Student: How does a small helical binder hold a surface where leucines, alanines and valine lie among charged side chains and exposed loop backbone? The target is ankyrin repeat domain-containing 45, from Cyprinidae, and the binder has 64 residues.

Target: MWGQLDTLKTLVELNADFQAINFRGEKAVDVARRYGKLDCAEYLAWAEAKQSLQAFIQDVRDVIADPEKVQGKLSKEDKTVCINTCSAKSDWIHNTKNATIQDFSEQKKHLEDVLAPILLKLNTQCEN

Starting binder: SEIEEVIDTMAFLIFLFINAYRSIIEEAKKSGDIKEAKKKLKKLKKSMKKTMSELFEELIAILQ

Tutor: It has to cover greasy patches while leaving polar groups with partners. The structures and binding effects here are model predictions, so experiments might show something different. Each mutant is compared with the baseline, the best design so far.

Student: In the binder's first helix, Glu4 grazes target Tyr35, and Phe15 rests on target Ala20, Ile21 and Asn22. Hypothetically, would E4D+F15W make binding worse or better?

Tutor: Worse, by prediction, so the baseline stays. Asp4 has no lasting contact, and Trp15 only brushes target Ala20. The larger ring may fit this loop poorly, though the two edits are not separated.

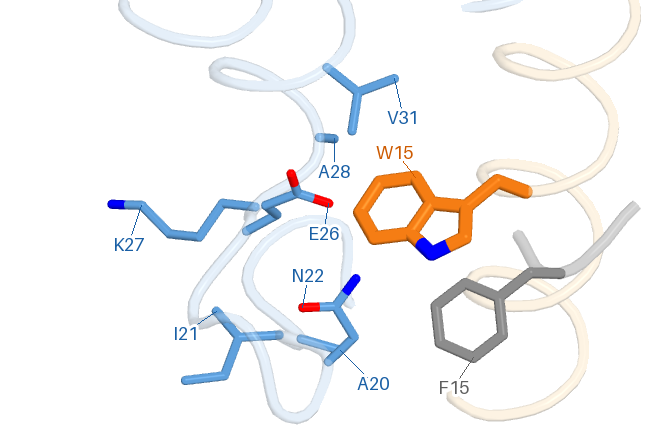
F15W, with the old side chain gray, the new one orange, and target residues including Ala20, Ile21 and Asn22 blue. Here and below, any dashes link polar atoms that lie close in one sampled model; the text follows the consensus of the predictions, so the two can differ.

Student: Binder Thr9 skims target Gln4 and Lys37, while binder Ile25 has no steady partner. Which ranks higher, T9I+I25V or the baseline?

Tutor: The mutant appears stronger in the model, and both edits carry forward. Ile9 lies against target Tyr35, Val25 stays out of contact, and binder Lys43 leaves target Leu14. Hydrocarbon against the aromatic ring is a plausible, unisolated cause.

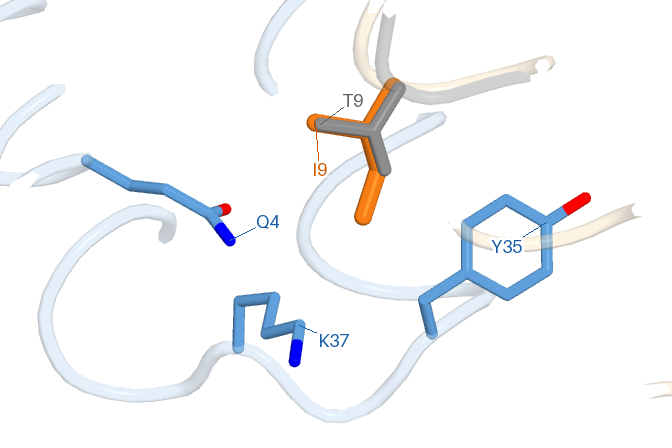
T9I beside target Gln4, Tyr35 and Lys37.

Student: Binder Asn19 lightly touches target Ala16, Asp17 and Ala20. What is the effect of N19S?

Tutor: Positive, as computed, and it joins the baseline. Ser19 settles against target Ala16 and Asp17 and hydrogen-bonds to the Asp17 backbone. Binder Leu16 gains target Ala16, while binder Phe15 loses target Ile21. The shorter side chain probably lets its hydroxyl meet the loop without crowding it.

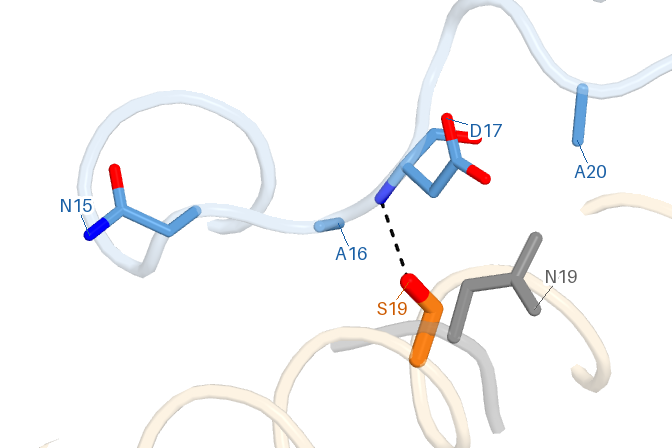
N19S beside target Asn15, Ala16, Asp17 and Ala20.

Student: Binder Phe15 now sits on target Ala20, and binder Leu16 on target Leu11, Ala16 and Phe18. Briefly, how does F15Q+L16G change binding?

Tutor: It leaves predicted binding about as is, and is not kept. Both new residues only graze those partners, and binder Ser19, Ala20 and Ser23 each lose a contact with the target loop. The contacts do not explain why this costs so little.

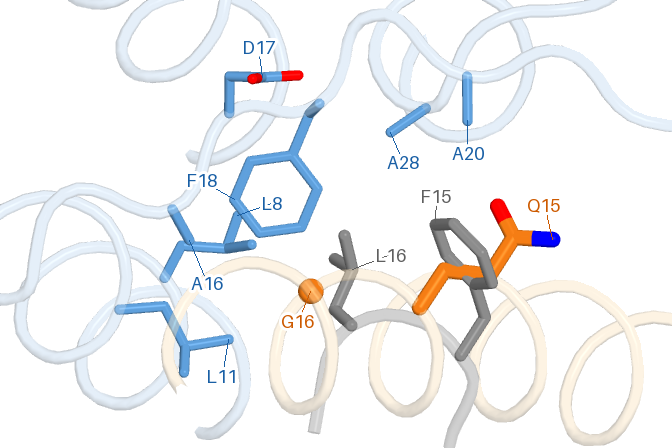
F15Q+L16G with target residues including Leu11, Ala16, Phe18 and Ala20.

Student: Binder Phe17 covers target Thr7 and Leu11. Would F17V strengthen the grip?

Tutor: No, it weakens the modelled grip, so Phe17 stays. Val17 hardly reaches target Leu11, while binder Ser47 picks up target Thr10. Leaving Leu11 less covered, with nothing else filling in, may be the cost.

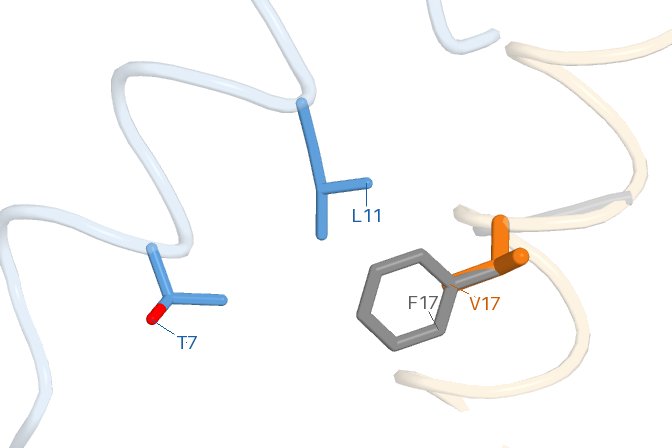
F17V beside target Thr7 and Leu11.

Student: In the binder's second helix, Thr51 touches and hydrogen-bonds to target Thr7, and Glu54 has no stable contact. Can I order T51L+E54R without worrying about losing binding?

Tutor: No, binding is predicted to drop, and the baseline stands. Both new side chains lean on target Trp2, and binder Ala20 gains target Leu14. However, target Thr7 loses the hydrogen bond and its contact with binder Phe17, which may outweigh those gains.

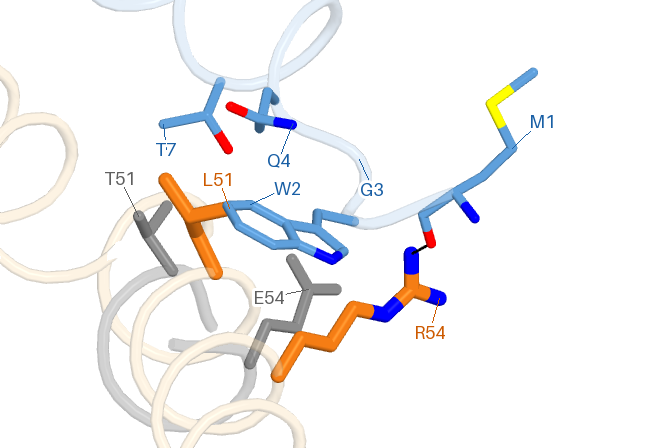
T51L+E54R with target Met1, Trp2, Gly3, Gln4 and Thr7.

Student: Binder Glu5 touches target Tyr35 and forms a salt bridge with target Lys37, while binder Phe17 meets target Thr7 and Leu11. Would E5K+F17W make binding worse or better?

Tutor: Worse, in the model, so neither is kept. Lys5 still touches Tyr35 but puts a positive charge near Lys37, and Trp17 keeps the same partners. Repulsion in place of attraction is a likely cause, though the tryptophan may contribute.

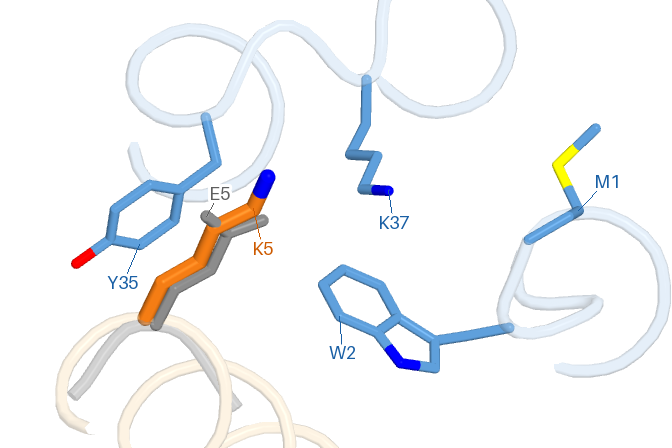
E5K with target Met1, Trp2, Tyr35 and Lys37.

Student: Binder Phe12 spans target Asn22, Glu26, Lys27, Ala28 and Val31, and binder Phe15 touches target Ala20. How does F12I+F15M rank against the baseline?

Tutor: The mutant is predicted to bind more strongly and becomes the baseline. Ile12 touches just target Ala28 and Val31, while Met15 reaches target Ala20, Ile21 and Asn22. A compact side chain beside a flexible one may follow this surface better than two rigid rings, but the credit belongs to the pair.

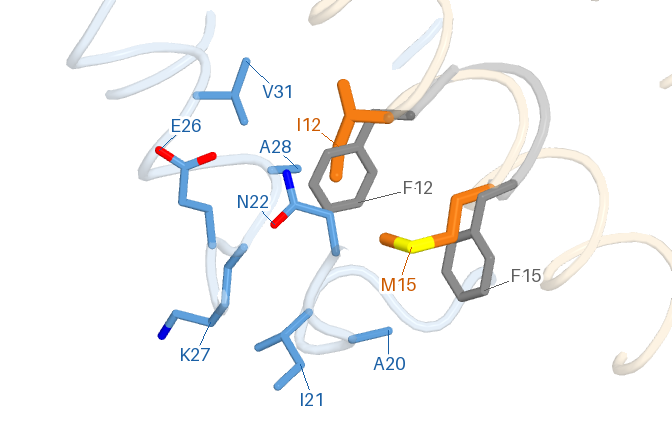
F12I+F15M with target residues including Ala20, Ile21, Asn22, Ala28 and Val31.

Student: Binder Ser31 makes no lasting contact with the target. What is the effect of S31T?

Tutor: Neutral, by prediction, so Ser31 remains. Threonine finds no partner either, presumably because it sits too far away.

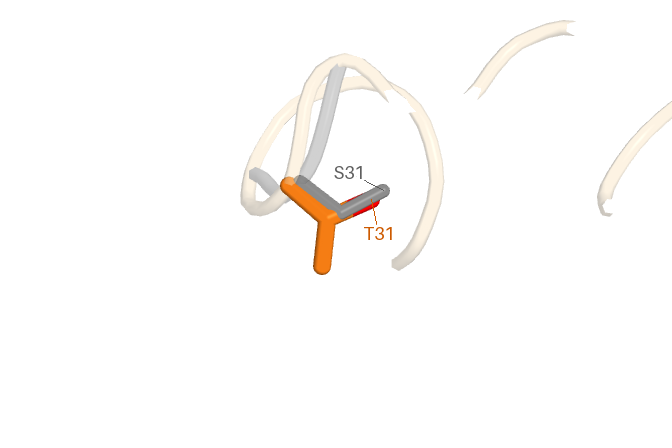
S31T, with no target residue near enough to draw.

Student: Binder Phe17 lies on target Thr7 and Leu11, and binder Lys50 has no steady partner. How does F17L+K50F change binding?

Tutor: Computed binding stays much the same, and so the baseline holds. Leu17 keeps target Leu11, and Phe50 finds no partner. Binder Leu44 gains target Leu11 and binder Ser47 gains target Thr7, perhaps making up for the ring, although binder Ser23 loses its hydrogen bond to target Asn15.

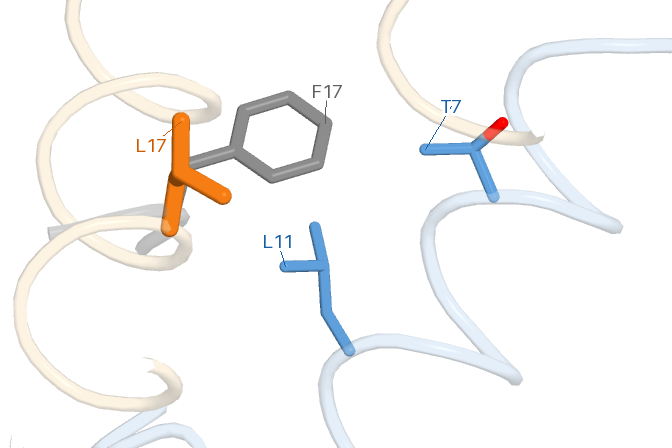
F17L beside target Thr7 and Leu11.

Student: Binder Ser47 brushes target Thr7 and Thr10, while binder Met48 has no stable contact. Would S47L+M48Y tighten the grip?

Tutor: No, predicted binding stays roughly where it is, and neither edit is adopted. Leu47 rests on both threonines, Tyr48 stays out of contact, and binder Lys43 loses its salt bridge to target Glu13. Gain and loss may cancel.

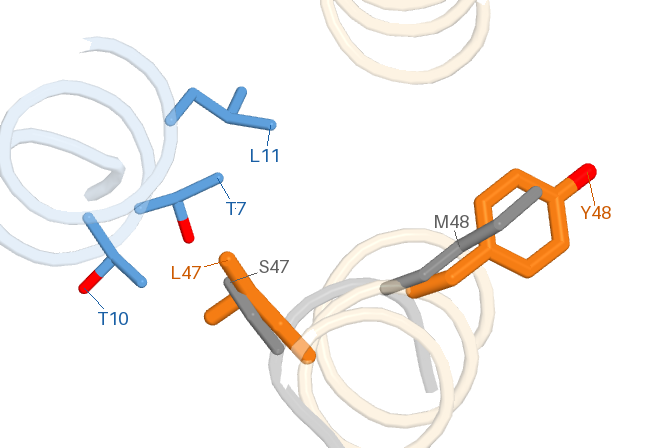
S47L+M48Y with target Thr7, Thr10 and Leu11.

Student: Is S47G+T51W safe to order? It replaces that same lightly touching serine and the binder threonine that hydrogen-bonds to target Thr7.

Tutor: No, binding is expected to fall, so the baseline stays. Gly47 has no steady contact, Trp51 only skims target Thr7, and binder Phe17 loses Thr7 too. Both mutants replacing Thr51 share that loss, suggesting that a small hydrogen-bonding residue suits this spot, though neither isolates it.

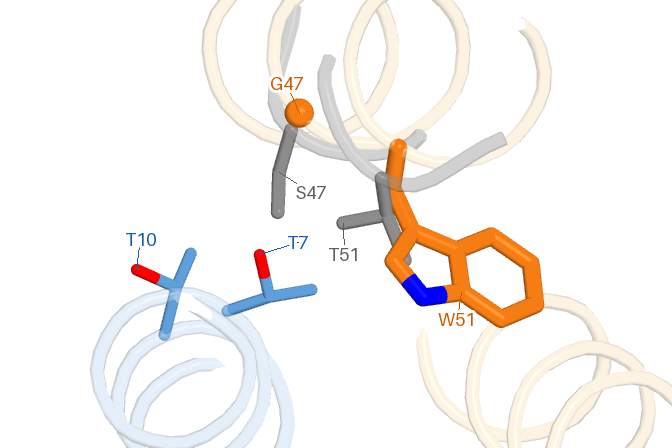
S47G+T51W beside target Thr7 and Thr10.

Student: Binder Ser19 touches target Ala16 and Asp17, bonding to the latter's backbone, and binder Ala20 touches target Ala16. Would S19R+A20V be worse or better?

Tutor: Worse, as modelled, and it is dropped. Arg19 forms a salt bridge with target Asp17 and touches target Ala20, while Val20 meets target Leu14 and Ala16. But the backbone bond goes, as does binder Ser23's hold on target Asn15. The added bulk may keep the loop at a distance.

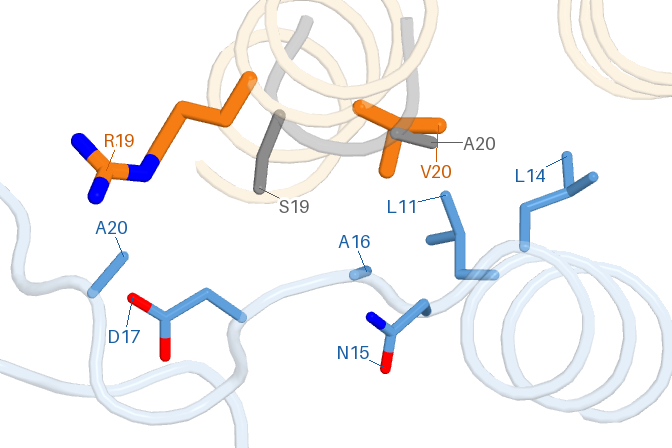
S19R+A20V with target residues including Leu14, Asn15, Ala16 and Asp17.

Student: Binder Leu13 grazes target Thr7, Leu8 and Leu11. Binder Lys43 touches target Thr10 and pairs with target Glu13. Which binds more strongly, L13N+K43A or the baseline?

Tutor: The baseline, by prediction, so it stays. Asn13 brushes target Trp2, Thr7 and Leu11, Ala43 scarcely reaches target Thr10, and binder Thr51 loses its packing against target Thr7. The missing salt bridge or a polar amide in greasy surroundings could be responsible.

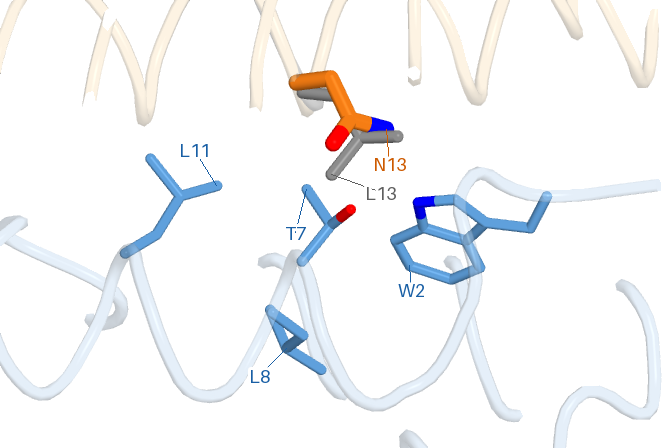
L13N with target Trp2, Thr7, Leu8 and Leu11.

Student: What is the effect of S47L alone, where the binder's serine skims target Thr7 and Thr10?

Tutor: Neutral in the model, so it is not kept. Leu47 again rests on both threonines, now with no salt bridge lost. Covering this partly polar patch apparently adds little in itself.

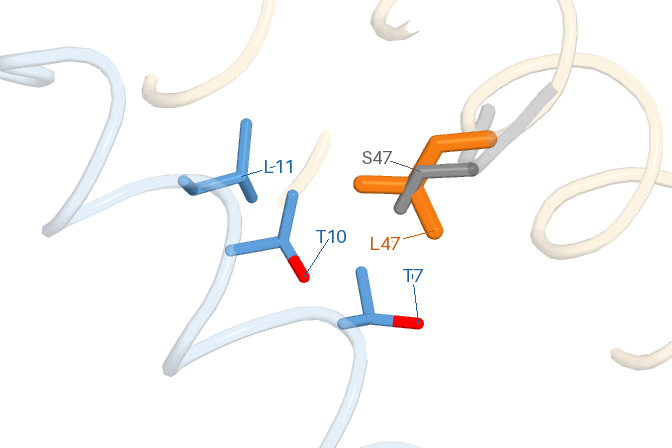
S47L beside target Thr7, Thr10 and Leu11.

Student: Binder Leu16 sits against target Leu11 and Phe18, and binder Lys40 against target Leu14. What does L16F+K40Y do?

Tutor: It erodes predicted binding severely and is discarded. Phe16 touches target Leu8, Leu11, Ala16, Phe18 and Ala28, and Tyr40 keeps target Leu14. Yet binder Met15, Phe17 and Ser23 lose contacts with target Ile21, Thr7 and Asn15, respectively. The Phe16 ring may wedge the surfaces apart, though Tyr40 could share the blame.

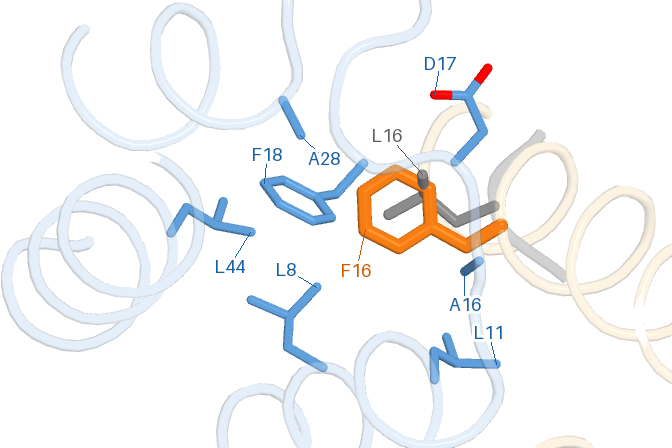
L16F with target residues including Leu8, Leu11, Ala16, Phe18 and Ala28.

Student: Binder Asp8 forms salt bridges with target Arg24 and Arg34, and touches and hydrogen-bonds to target Tyr35. Binder Phe17 covers target Thr7 and Leu11. Would D8E+F17G strengthen the grip?

Tutor: No, computed binding is roughly unchanged, and the baseline remains. Glu8 keeps all those interactions. Gly17 only grazes target Leu11, but binder Met48 now lies against it. That cover, or help from Glu8, might explain why glycine is tolerated here when valine alone is not.

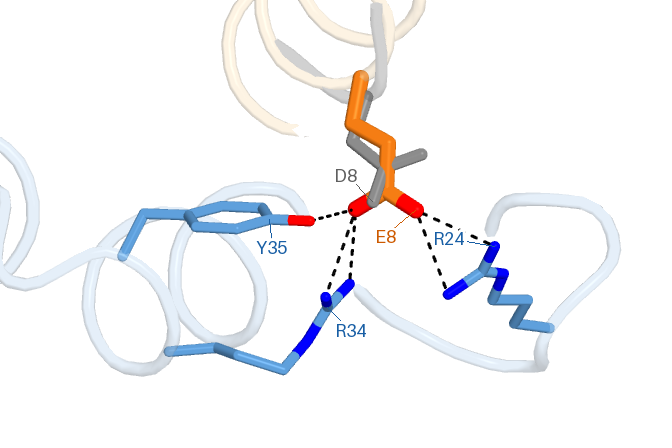
D8E with target Arg24, Arg34 and Tyr35.

Student: Binder Glu5 meets target Tyr35 and pairs with target Lys37, while binder Glu54 brushes target Gly3. Can I order E5Q+E54M without losing binding?

Tutor: Yes, binding is expected to hold steady, though the baseline is not replaced. Gln5 keeps Tyr35 without the salt bridge, and Met54 only brushes Gly3. The bridge therefore looks dispensable, which points to repulsion or the tryptophan in E5K+F17W.

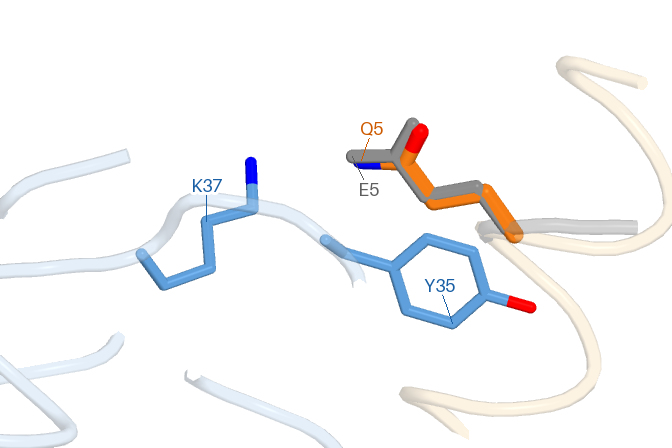
E5Q beside target Tyr35 and Lys37.

Student: Which design comes out best overall?

Tutor: The one carrying T9I+F12I+F15M+N19S+I25V. It is predicted to bind far better than the start, and its interface is modelled with confidence.

Final binder: SEIEEVIDIMAILIMLFISAYRSIVEEAKKSGDIKEAKKKLKKLKKSMKKTMSELFEELIAILQ

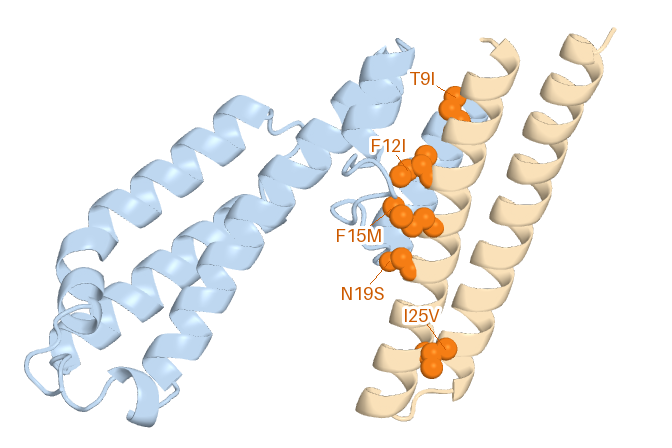
The whole final complex, with the target pale blue, the binder pale orange, and side chains that differ from the start as orange spheres.

Student: So what does this target want from a binder?

Tutor: The predictions favor a first helix with an acid at position 8, facing target Arg24, Arg34 and Tyr35, followed by medium-sized hydrophobic side chains. These are Ile9, Ile12 against target Ala28 and Val31, Met15 along target Ala20 to Asn22, and Leu16 against target Leu11 and Phe18. Small residues come next, with binder Ala20 on target Ala16, and binder Ser19 and Ser23 bonding to the target loop's backbone. Binder Phe17 covers target Leu11, although neighbors seem able to take over that job.

On the second helix, they favor Thr51 bonding to target Thr7, Lys43 near target Glu13, and Lys40 and Leu44 against target Leu14. They argue against valine at binder position 17 and, less certainly because those edits come in pairs, against a positive charge at 5, a polar residue at 13, and extra bulk at 15, 16, 19, 20 or 51. A side chain that gains contacts is no bargain if its neighbors lose theirs.